# Designing a minibinder against CsgE

Our target is the curli production assembly/transport component CsgE from Aliidiomarina.

Target sequence: MFTGRRSPAKWLFILFLLAPALIPGTASSQSSDIELSGLVLDRTITRFGKDFFFYYTSYWRDIPDTEGLTVVIHEQVYPQAGTRLWVEIEQETIFQTYFGRRHSDVKKVAEQAILISLDRVADLKARAVADSILQQLQ

Starting binder: SEAVERVFSLIEKLAEGGKGKTIEEVEKEVREIVEENPEDAENILFGGLYYARAVKTLLQEAGEYTEEIIEAIDEFLQFAPEELLKIYEKRQ

In silico complex, binder last:
């Protein structure tokens, strides 16, 4: 519980070295949206799923630094229980939801998925930078 | 950019265990920075998001944190994507 101090100049110094590397999405050629960057694969079945895919993709394109990441949007229909929809980024499920026929706010569901996707993208990028910096400081 | 560096400084204050600012104060200041710099708002928020995530990772690997510090950073990690979504919605 009590951490005490943190003051160690070491980890503050690491943060100082970290900052320049974390400027996101330099405005290089965004149109370098070669198929490999920000790919979103549609495995949905239902109309809700197709609408979800549309909204999700429209938000996903605005996120910088997604080159090389692959998103897959899946559905499984359970005829008497509704539909499970889930989103994978780099083969890990980061979002899932269940909906029935009366689930009318597909845009809100896609927004929830994007919030979690942003966190996942940030996690992937931050780990790579932090690991690189920590190796340099041995 | 200076605005991004201001956000980094706020995140560092969270990582130092609350000397200075609560998470609520940090969120208000970040909103103000974004409003003052609308042309750079996405970079400010993405920079903050990436920095907060990296800070959390480094603190945990170094073992130099409290639960309160991690909780504050985790709240920032939820806050920043929500602010980004507001920007995307205004852009329509």
């Amino acid at each position: 519980m009590f951490t005490g101090r943190r003051s160690p100049a070491k980890w503050l110094f690491i943060l100082f070295l970290l900052a320049p590397a974390l400027i996101p999405g330099t405005a290089s050629s965004q149109s370098s949206d070669i198929e490999l960057s920000g790919l979103v694969l549609d495995r949905t079945i239902t109309r809700f799923g197709k609408d979800f895919f549309f909204y999700y993709t429209s938000y996903w394109r605005d996120i910088p630094d997604t080159e090389g990441l692959t998103v897959v949007i899946h559905e499984q229909v359970y005829p008497q229980a509704g539909t499970r929809l889930w989103v994978e980024i780099e083969q890990e499920t980061i979002f899932q939801t269940y909906f029935g026929r009366r689930h009318s706010d597909v845009k809100k569901v896609a927004e929830q998925a994007i919030l979690i996707s942003l966190d996942r993208v940030a996690d992937l990028k931050a780990r790579a930078v932090a690991d690189s910096i920590l190796q340099q400081l041995q | 950019s200076e605005a991004v560096e201001r956000v980094f400084s706020l995140i560092e204050k969270l990582a130092e265990g609350g000397k200075g600012k609560t998470i609520e104060e940090v969120e208000k200041e970040v909103r103000e920075i974004v409003e003052e710099n609308p042309e750079d708002a996405e970079n400010i928020l993405f920079g903050g998001l990436y920095y907060a995530r990296a800070v959390k990772t480094l603190l945990q690997e170094a073992g130099e944190y409290t639960e309160e510090i991690i909780e504050a950073i985790d709240e920032f990690l939820q806050f920043a994507p929500e602010e980004l979504l507001k920007i995307y919605e205004k852009r329509q």

Nothing here is measured in the lab: every structure and binding effect is a computational prediction.

## 1. R53->L + E64->N

Per the model, binding after R53->L + E64->N moves sharply downward from the parent sequence, here our starting binder. The binder's R53, on helix 3, makes a salt bridge to target D119 and rests against A122, D123 and A126. Its loop residue E64 only grazes target R5, R6, P8 and W11. The variant cannot be placed reliably. We might suspect the missing salt bridge, but this round cannot separate the substitutions.

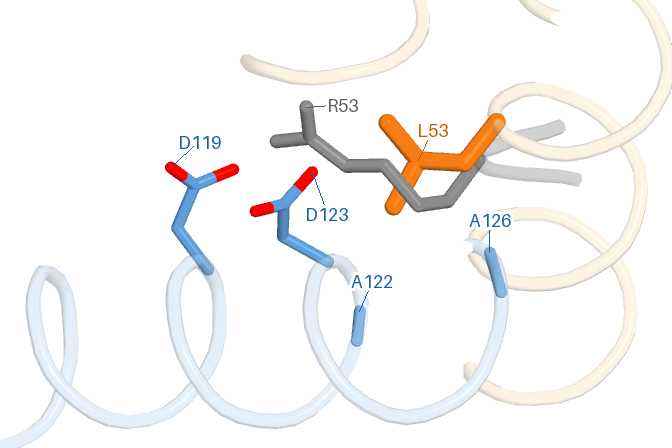
R53->L with target D119, A122, D123 and A126; in the close-ups, the old side chain is gray, the new one orange and target residues blue. The close-ups each come from a single predicted structure, whose polar contacts are dashed; the description keeps to bonds found in a majority of the models.

## 2. E61->F

We assess E61->F, and the binder is predicted to fall far short of the parent sequence. Its E61, on helix 3, has no consistent partner on the target, yet with an aromatic ring there, no dependable binding arrangement emerges. The contacts offer no explanation.

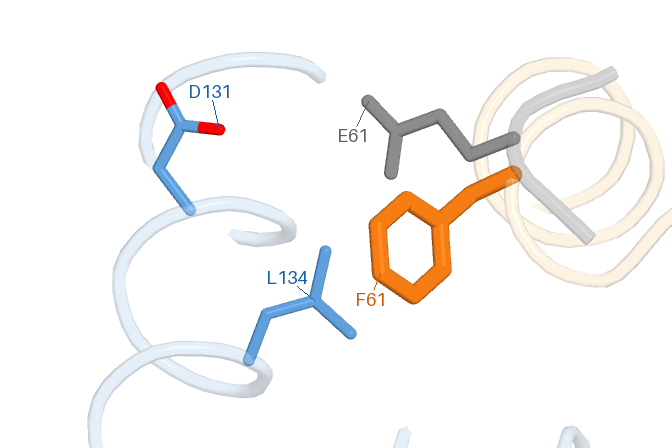
E61->F with target D131 and L134.

## 3. L58->V + R91->L

For L58->V + R91->L, the predicted binding call is weakened relative to the parent sequence. On binder helix 3, the shorter valine trades target I14 for W11 and L15. On helix 4, leucine cannot replace the salt bridge from R91 to target D62, and it finds no lasting contact. Elsewhere, binder F46 and Y50 gain contacts, while Y51, L84 and L85 lose some. Either substitution could be responsible.

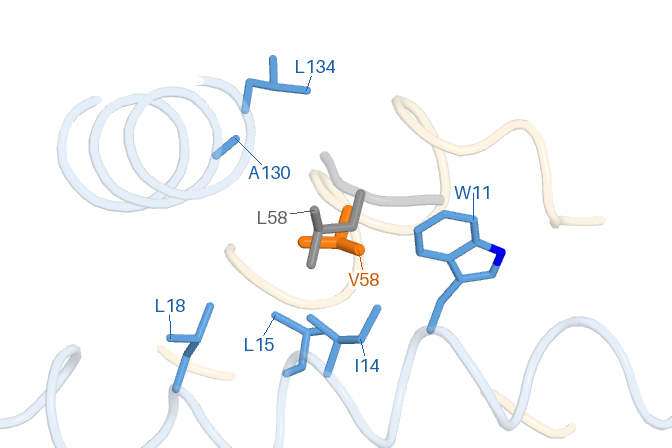
L58->V with target W11, I14, L15, L18, A130 and L134.

## 4. N43->E

Modelled binding after N43->E moves neither up nor down to any clear degree, so we keep the parent sequence. The binder's N43, on helix 3, only brushes target P24 and G25, and glutamate makes no regular contact. Binder Y50 gains target P64 while Y51 loses A19 and L22. Position 43 seems to contribute little in this arrangement.

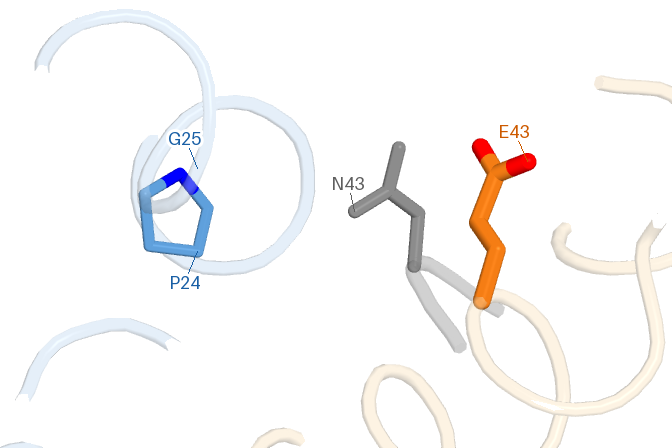
N43->E with target P24 and G25.

## 5. A54->R + L84->H

Testing A54->R + L84->H gives a binder predicted to badly underperform the parent sequence. Its small A54, on helix 3, sits just within reach of target L18, L22 and A126, while L84, on helix 4, lies against target L118. The variant has no trustworthy placement. Both substitutions bring polar groups into greasy surroundings, and arginine adds bulk, so either could be costly.

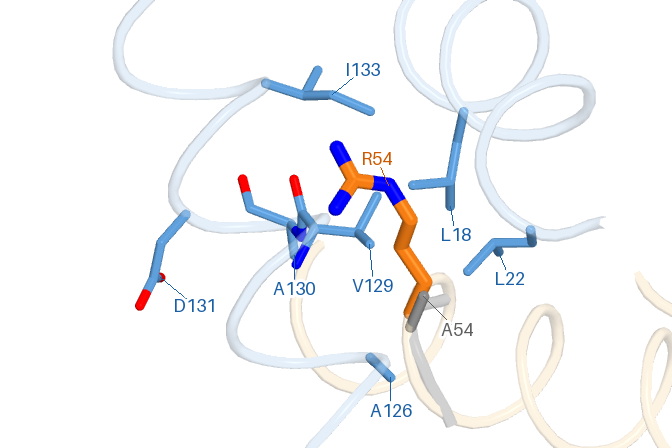
A54->R, with the variant laid onto the earlier design's pose, beside target L18, L22, A126, V129, A130, D131 and I133.

## 6. R53->L

With R53->L alone, the computed call is greatly weakened binding relative to the parent sequence. Again the model cannot settle on a complex, so this substitution is enough to reproduce the result of round 1. Think about what arginine offers: a long stem to lie along target A122, D123 and A126, and a positive tip to pair with D119. Leucine is nonpolar like the stem but has no charge, which probably matters on this acidic patch.

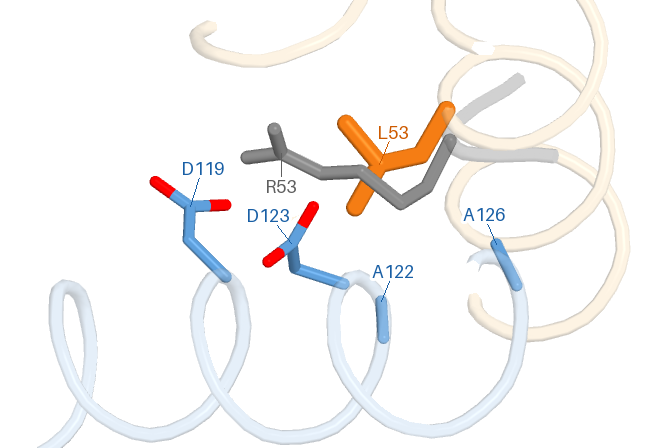
R53->L with target D119, A122, D123 and A126.

## 7. Y50->F + T57->I

Per the model, binding after Y50->F + T57->I moves upward, and this variant becomes the parent sequence. Both sites are on binder helix 3. Y50 lay against target L22, P24, A122 and K125; phenylalanine, lacking the hydroxyl, keeps K125 and takes up A126 and V129. T57 had no regular partner, whereas isoleucine meets target A126, R127 and A130.

The binder also repositions. Its E61 reaches target L134, Y88 gains L118, and F46 exchanges I63 for A122. A plausible reading is that a more hydrophobic face suits this alanine-rich target helix, though we cannot credit either substitution alone.

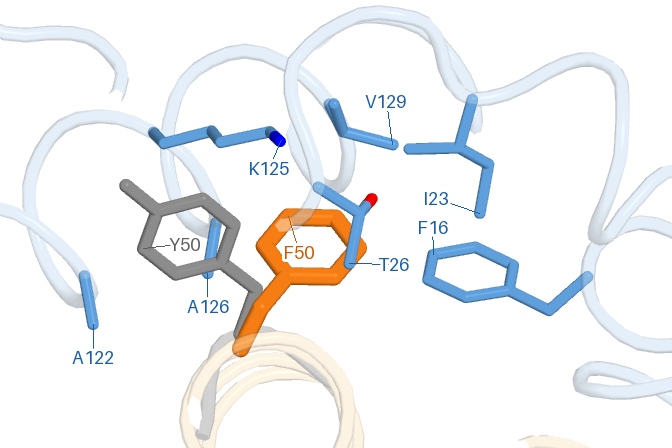
Y50->F with target F16, I23, T26, A122, K125, A126 and V129.

## 8. G47->E

We assess G47->E; the binder is predicted to outperform the parent sequence, and we carry it forward. Its G47, on helix 3, had no stable contact, and glutamate only skims target S28. Meanwhile, binder F46 loses target L118 and A122, and Y88 loses its hydrogen bond to the backbone of target D62. These contacts do not explain the gain. Glycine is a poor helix former, so replacing it may steady the binder's helix.

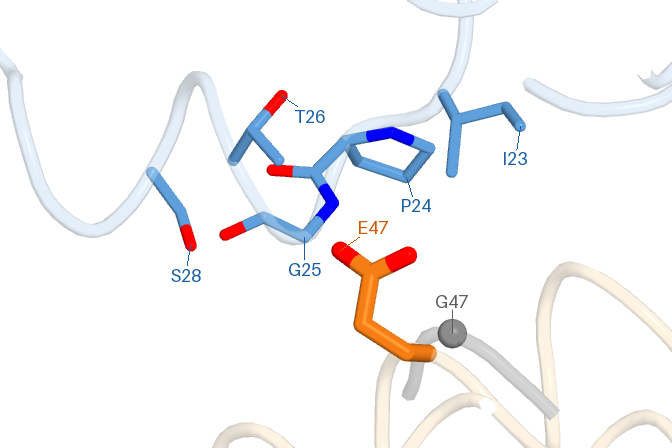
G47->E with target I23, P24, G25, T26 and S28.

## 9. E12->R + P81->Q

The substitutions are E12->R + P81->Q, and predicted binding is much weakened relative to the parent sequence. On binder helix 1, E12 had no consistent contact, and arginine just grazes target F16 and A19. On helix 4, P81 sat against target L115 and L118, but glutamine meets D119 instead. Binder E82 also loses target L115, while V55 gains L15. The lost leucine contacts look suspicious, although the charge reversal at position 12 could also matter.

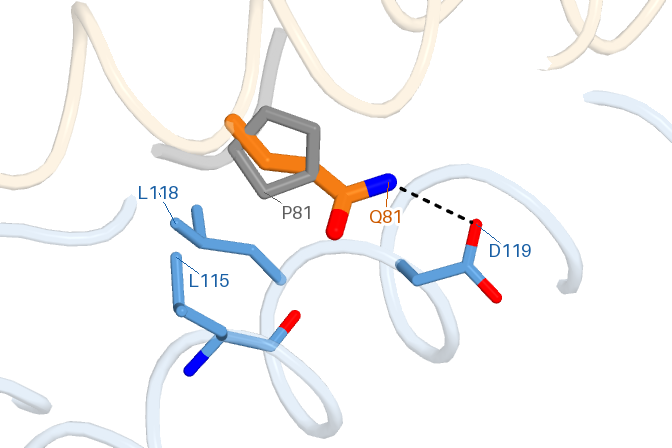
P81->Q with target L115, L118 and D119.

## 10. A15->V + P81->Q

Computed binding after A15->V + P81->Q drops far below that of the parent sequence. The binder's A15, on helix 1, no longer has a regular partner, and valine makes only glancing contact with target W11 and L15. Q81 again leaves the target leucines for D119, and binder E82 again loses L115. Binder E89 loses target Y59 too, while A54 gains L18. Suspicion falls on the shared substitution.

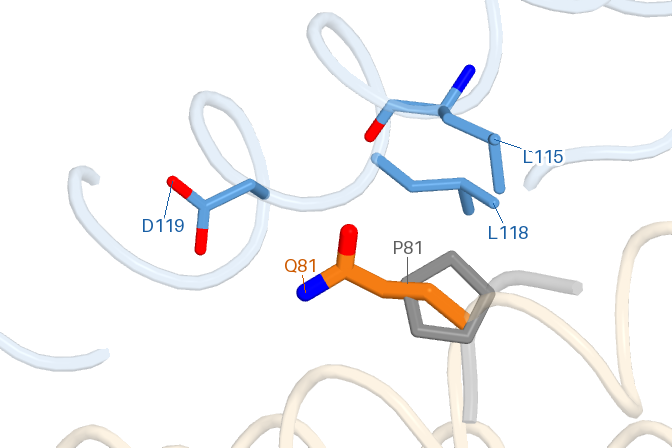
P81->Q with target L115, L118 and D119.

## 11. P81->Q

Assessed by itself, P81->Q is predicted to leave the binder far behind the parent sequence. This time glutamine keeps target L115 as well as touching D119, but L118 is still lost, as is the contact from binder E82 to L115. So this substitution alone suffices for a large drop. Proline's compact, nonpolar ring probably suits the target leucines better than a flexible amide, and it may also shape this part of helix 4.

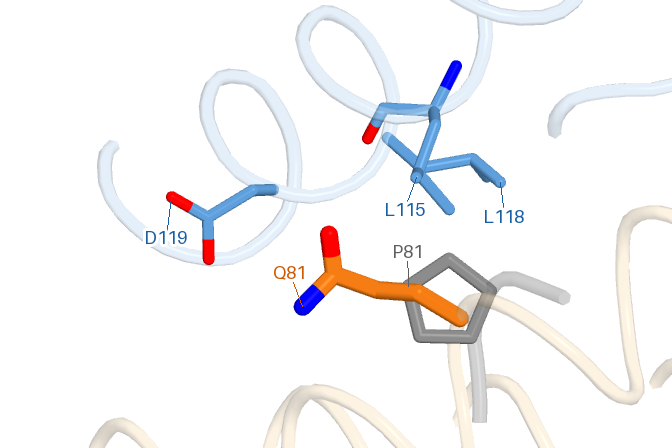
P81->Q with target L115, L118 and D119.

## 12. V34->I

For V34->I, the predicted call is essentially unchanged, and the parent sequence stays. On binder helix 2, neither valine nor isoleucine holds a contact with the target. The binder's placement shifts, but this conservative substitution away from the interface brings no evident benefit.

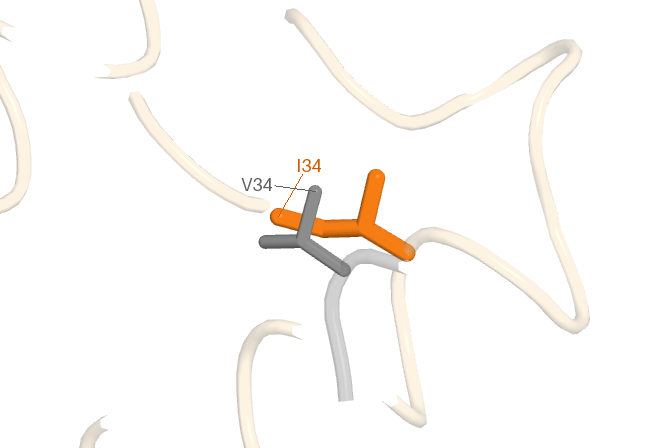
V34->I, with no target residue close enough to be drawn.

## 13. E61->I

Per the model, binding after E61->I moves downward from the parent sequence. The binder's E61 now rests on target L134, which isoleucine hardly reaches. Along helix 3, binder R53 loses target A126, I57 loses A130 and L58 loses L134. R53 also comes near the like-charged target R127. Perhaps the shorter, branched side chain seats this end of the helix less well.

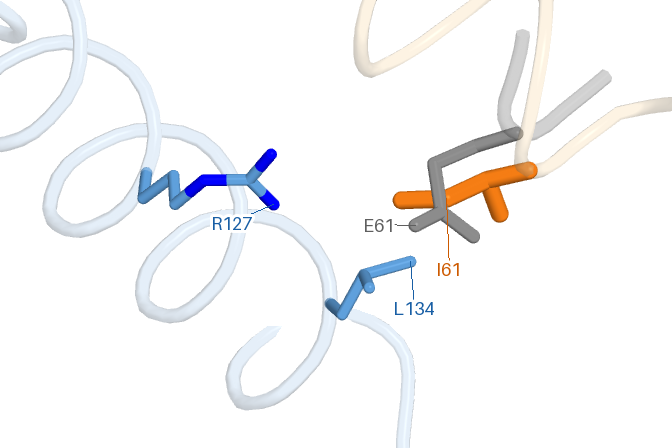
E61->I with target R127 and L134.

## 14. E61->F

We assess E61->F again, now on the updated parent sequence, and the binder is predicted to perform about the same, so glutamate stays. Phenylalanine preserves the contact with target L134. Binder F46 gains target A122, while R53 loses A126. Compare round 2, where the same substitution brought a steep predicted loss. Its effect appears to depend on the surrounding design, and in neither setting does extra hydrophobicity help.

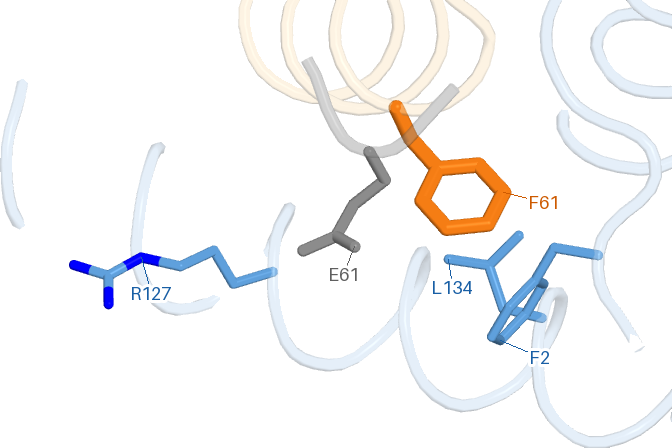
E61->F with target F2, R127 and L134.

## 15. L49->Y + A62->L

With L49->Y + A62->L, the modelled call is severely weakened binding relative to the parent sequence. Both sites are on binder helix 3. Tyrosine keeps leucine's contacts with target L118 and A122 and adds a hydrogen bond to D119. L62 reaches target L134, where alanine had no regular partner.

That sounds attractive, but the binder shifts. Although helix 1 gains contacts, binder F50 loses target A126 and V129, P81 loses L118, and E42 approaches the like-charged target D62. The added bulk at either site may be displacing more useful packing.

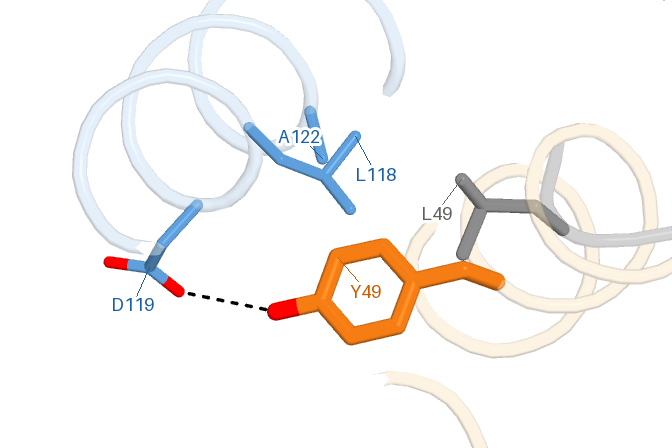
L49->Y with target L118, D119 and A122.

## 16. L49->R

Predicted binding after L49->R falls steeply from the parent sequence. The binder's leucine sat against target L118 and A122; with arginine, no reliable complex is found. Target D119 is nearby, but a long, charged side chain is probably a poor match for this nonpolar spot.

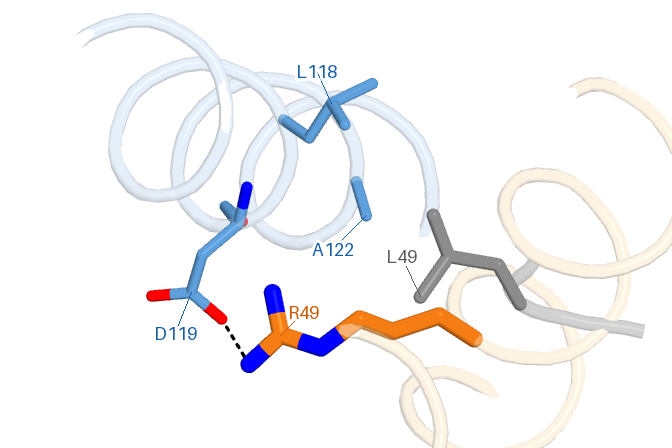
L49->R with target L118, D119 and A122.

## 17. E12->R + L85->M

Testing E12->R + L85->M gives a binder expected to underperform the parent sequence. On helix 4, methionine keeps leucine's contacts with target Y59, E111 and L115 and adds I114. On helix 1, arginine meets target L17, where glutamate had no steady partner. Binder V55, L58 and E64 also gain contacts, but E82 loses target L115 and Y88 loses I63. Those losses may outweigh the gains, and we cannot assign the drop to either substitution.

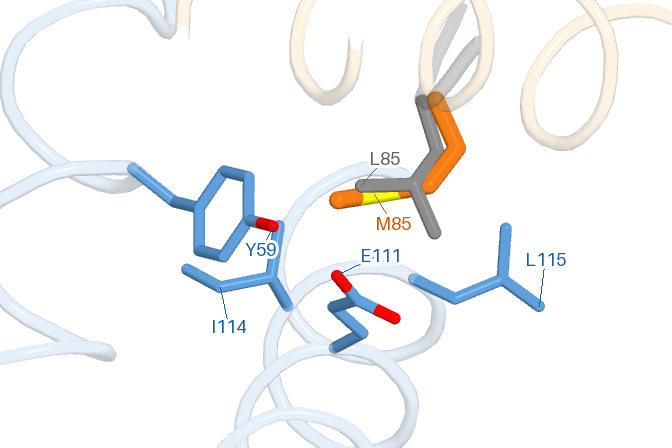
L85->M with target Y59, E111, I114 and L115.

## 18. L85->K

For L85->K, the computed call is weakened binding, so the parent sequence stays. You might expect lysine to pair with target E111, but it loses both E111 and Y59, keeping only L115. The binder shifts, and although its F46 gains contacts, L49 loses target L118, R53 loses A126 and P81 loses L115. Binder E42 also nears the like-charged target D62. Leucine's nonpolar shape seems more useful here than a possible charge pair.

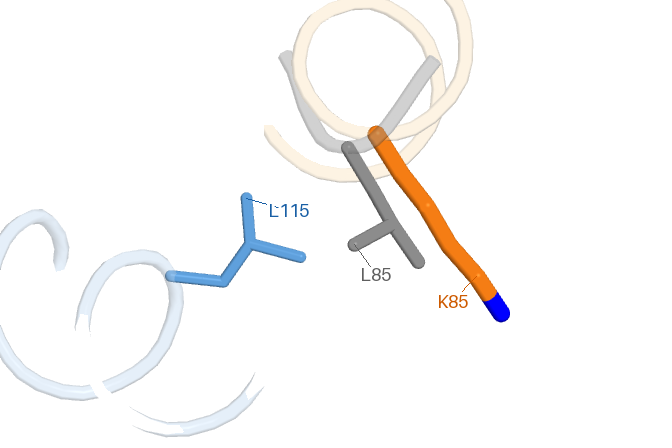
L85->K with target L115.

## The resulting design

The best design overall comes from round 8 and carries G47->E + Y50->F + T57->I. It is predicted to bind far better than the starting binder, with a confidently modelled interface.

Final sequence: SEAVERVFSLIEKLAEGGKGKTIEEVEKEVREIVEENPEDAENILFEGLFYARAVKILLQEAGEYTEEIIEAIDEFLQFAPEELLKIYEKRQ

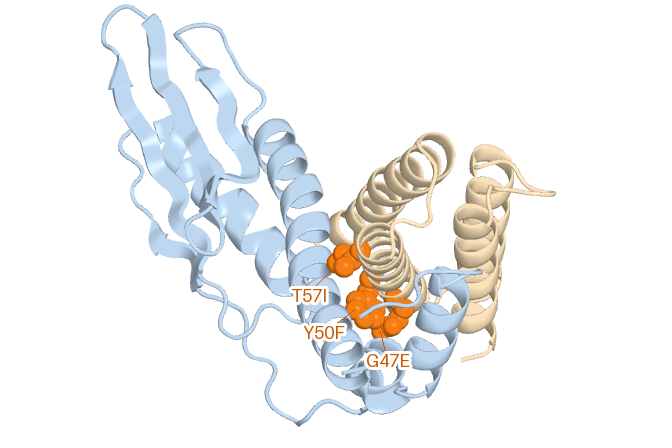
The whole final complex, with the target pale blue, the binder pale orange and side chains that differ from the start as orange spheres.

## What this target wants from a binder

The predictions favor a mostly hydrophobic face, built from binder helices 3 and 4, against the target's helical surface from E111 to L134. On helix 3, they favor leucine at 49 against target L118 and A122, and arginine at 53, which now forms salt bridges to target D119 and D123. Binder F50 and I57, favored as a pair, cover target K125, A126, R127, V129 and A130, and L58 and E61 extend the contact to L134. Glutamate is preferred to glycine at binder position 47, possibly for helix stability.

On helix 4, the predictions favor compact, nonpolar side chains: binder P81, L84 and L85 gather around target L115 and L118. Binder F46 and Y88 lie against the target segment from Y59 to P64, and N43 and Q92 add hydrogen bonds to target S28 and S58, respectively. The ring positions 46 and 88 were never varied, so their preferences remain open.

The predictions argue against trading the binder's R53 for leucine, placing positive charges at 49 or 85, and putting glutamine at 81 or isoleucine at 61. They also caution against accepting a new contact when it unseats the packing around it.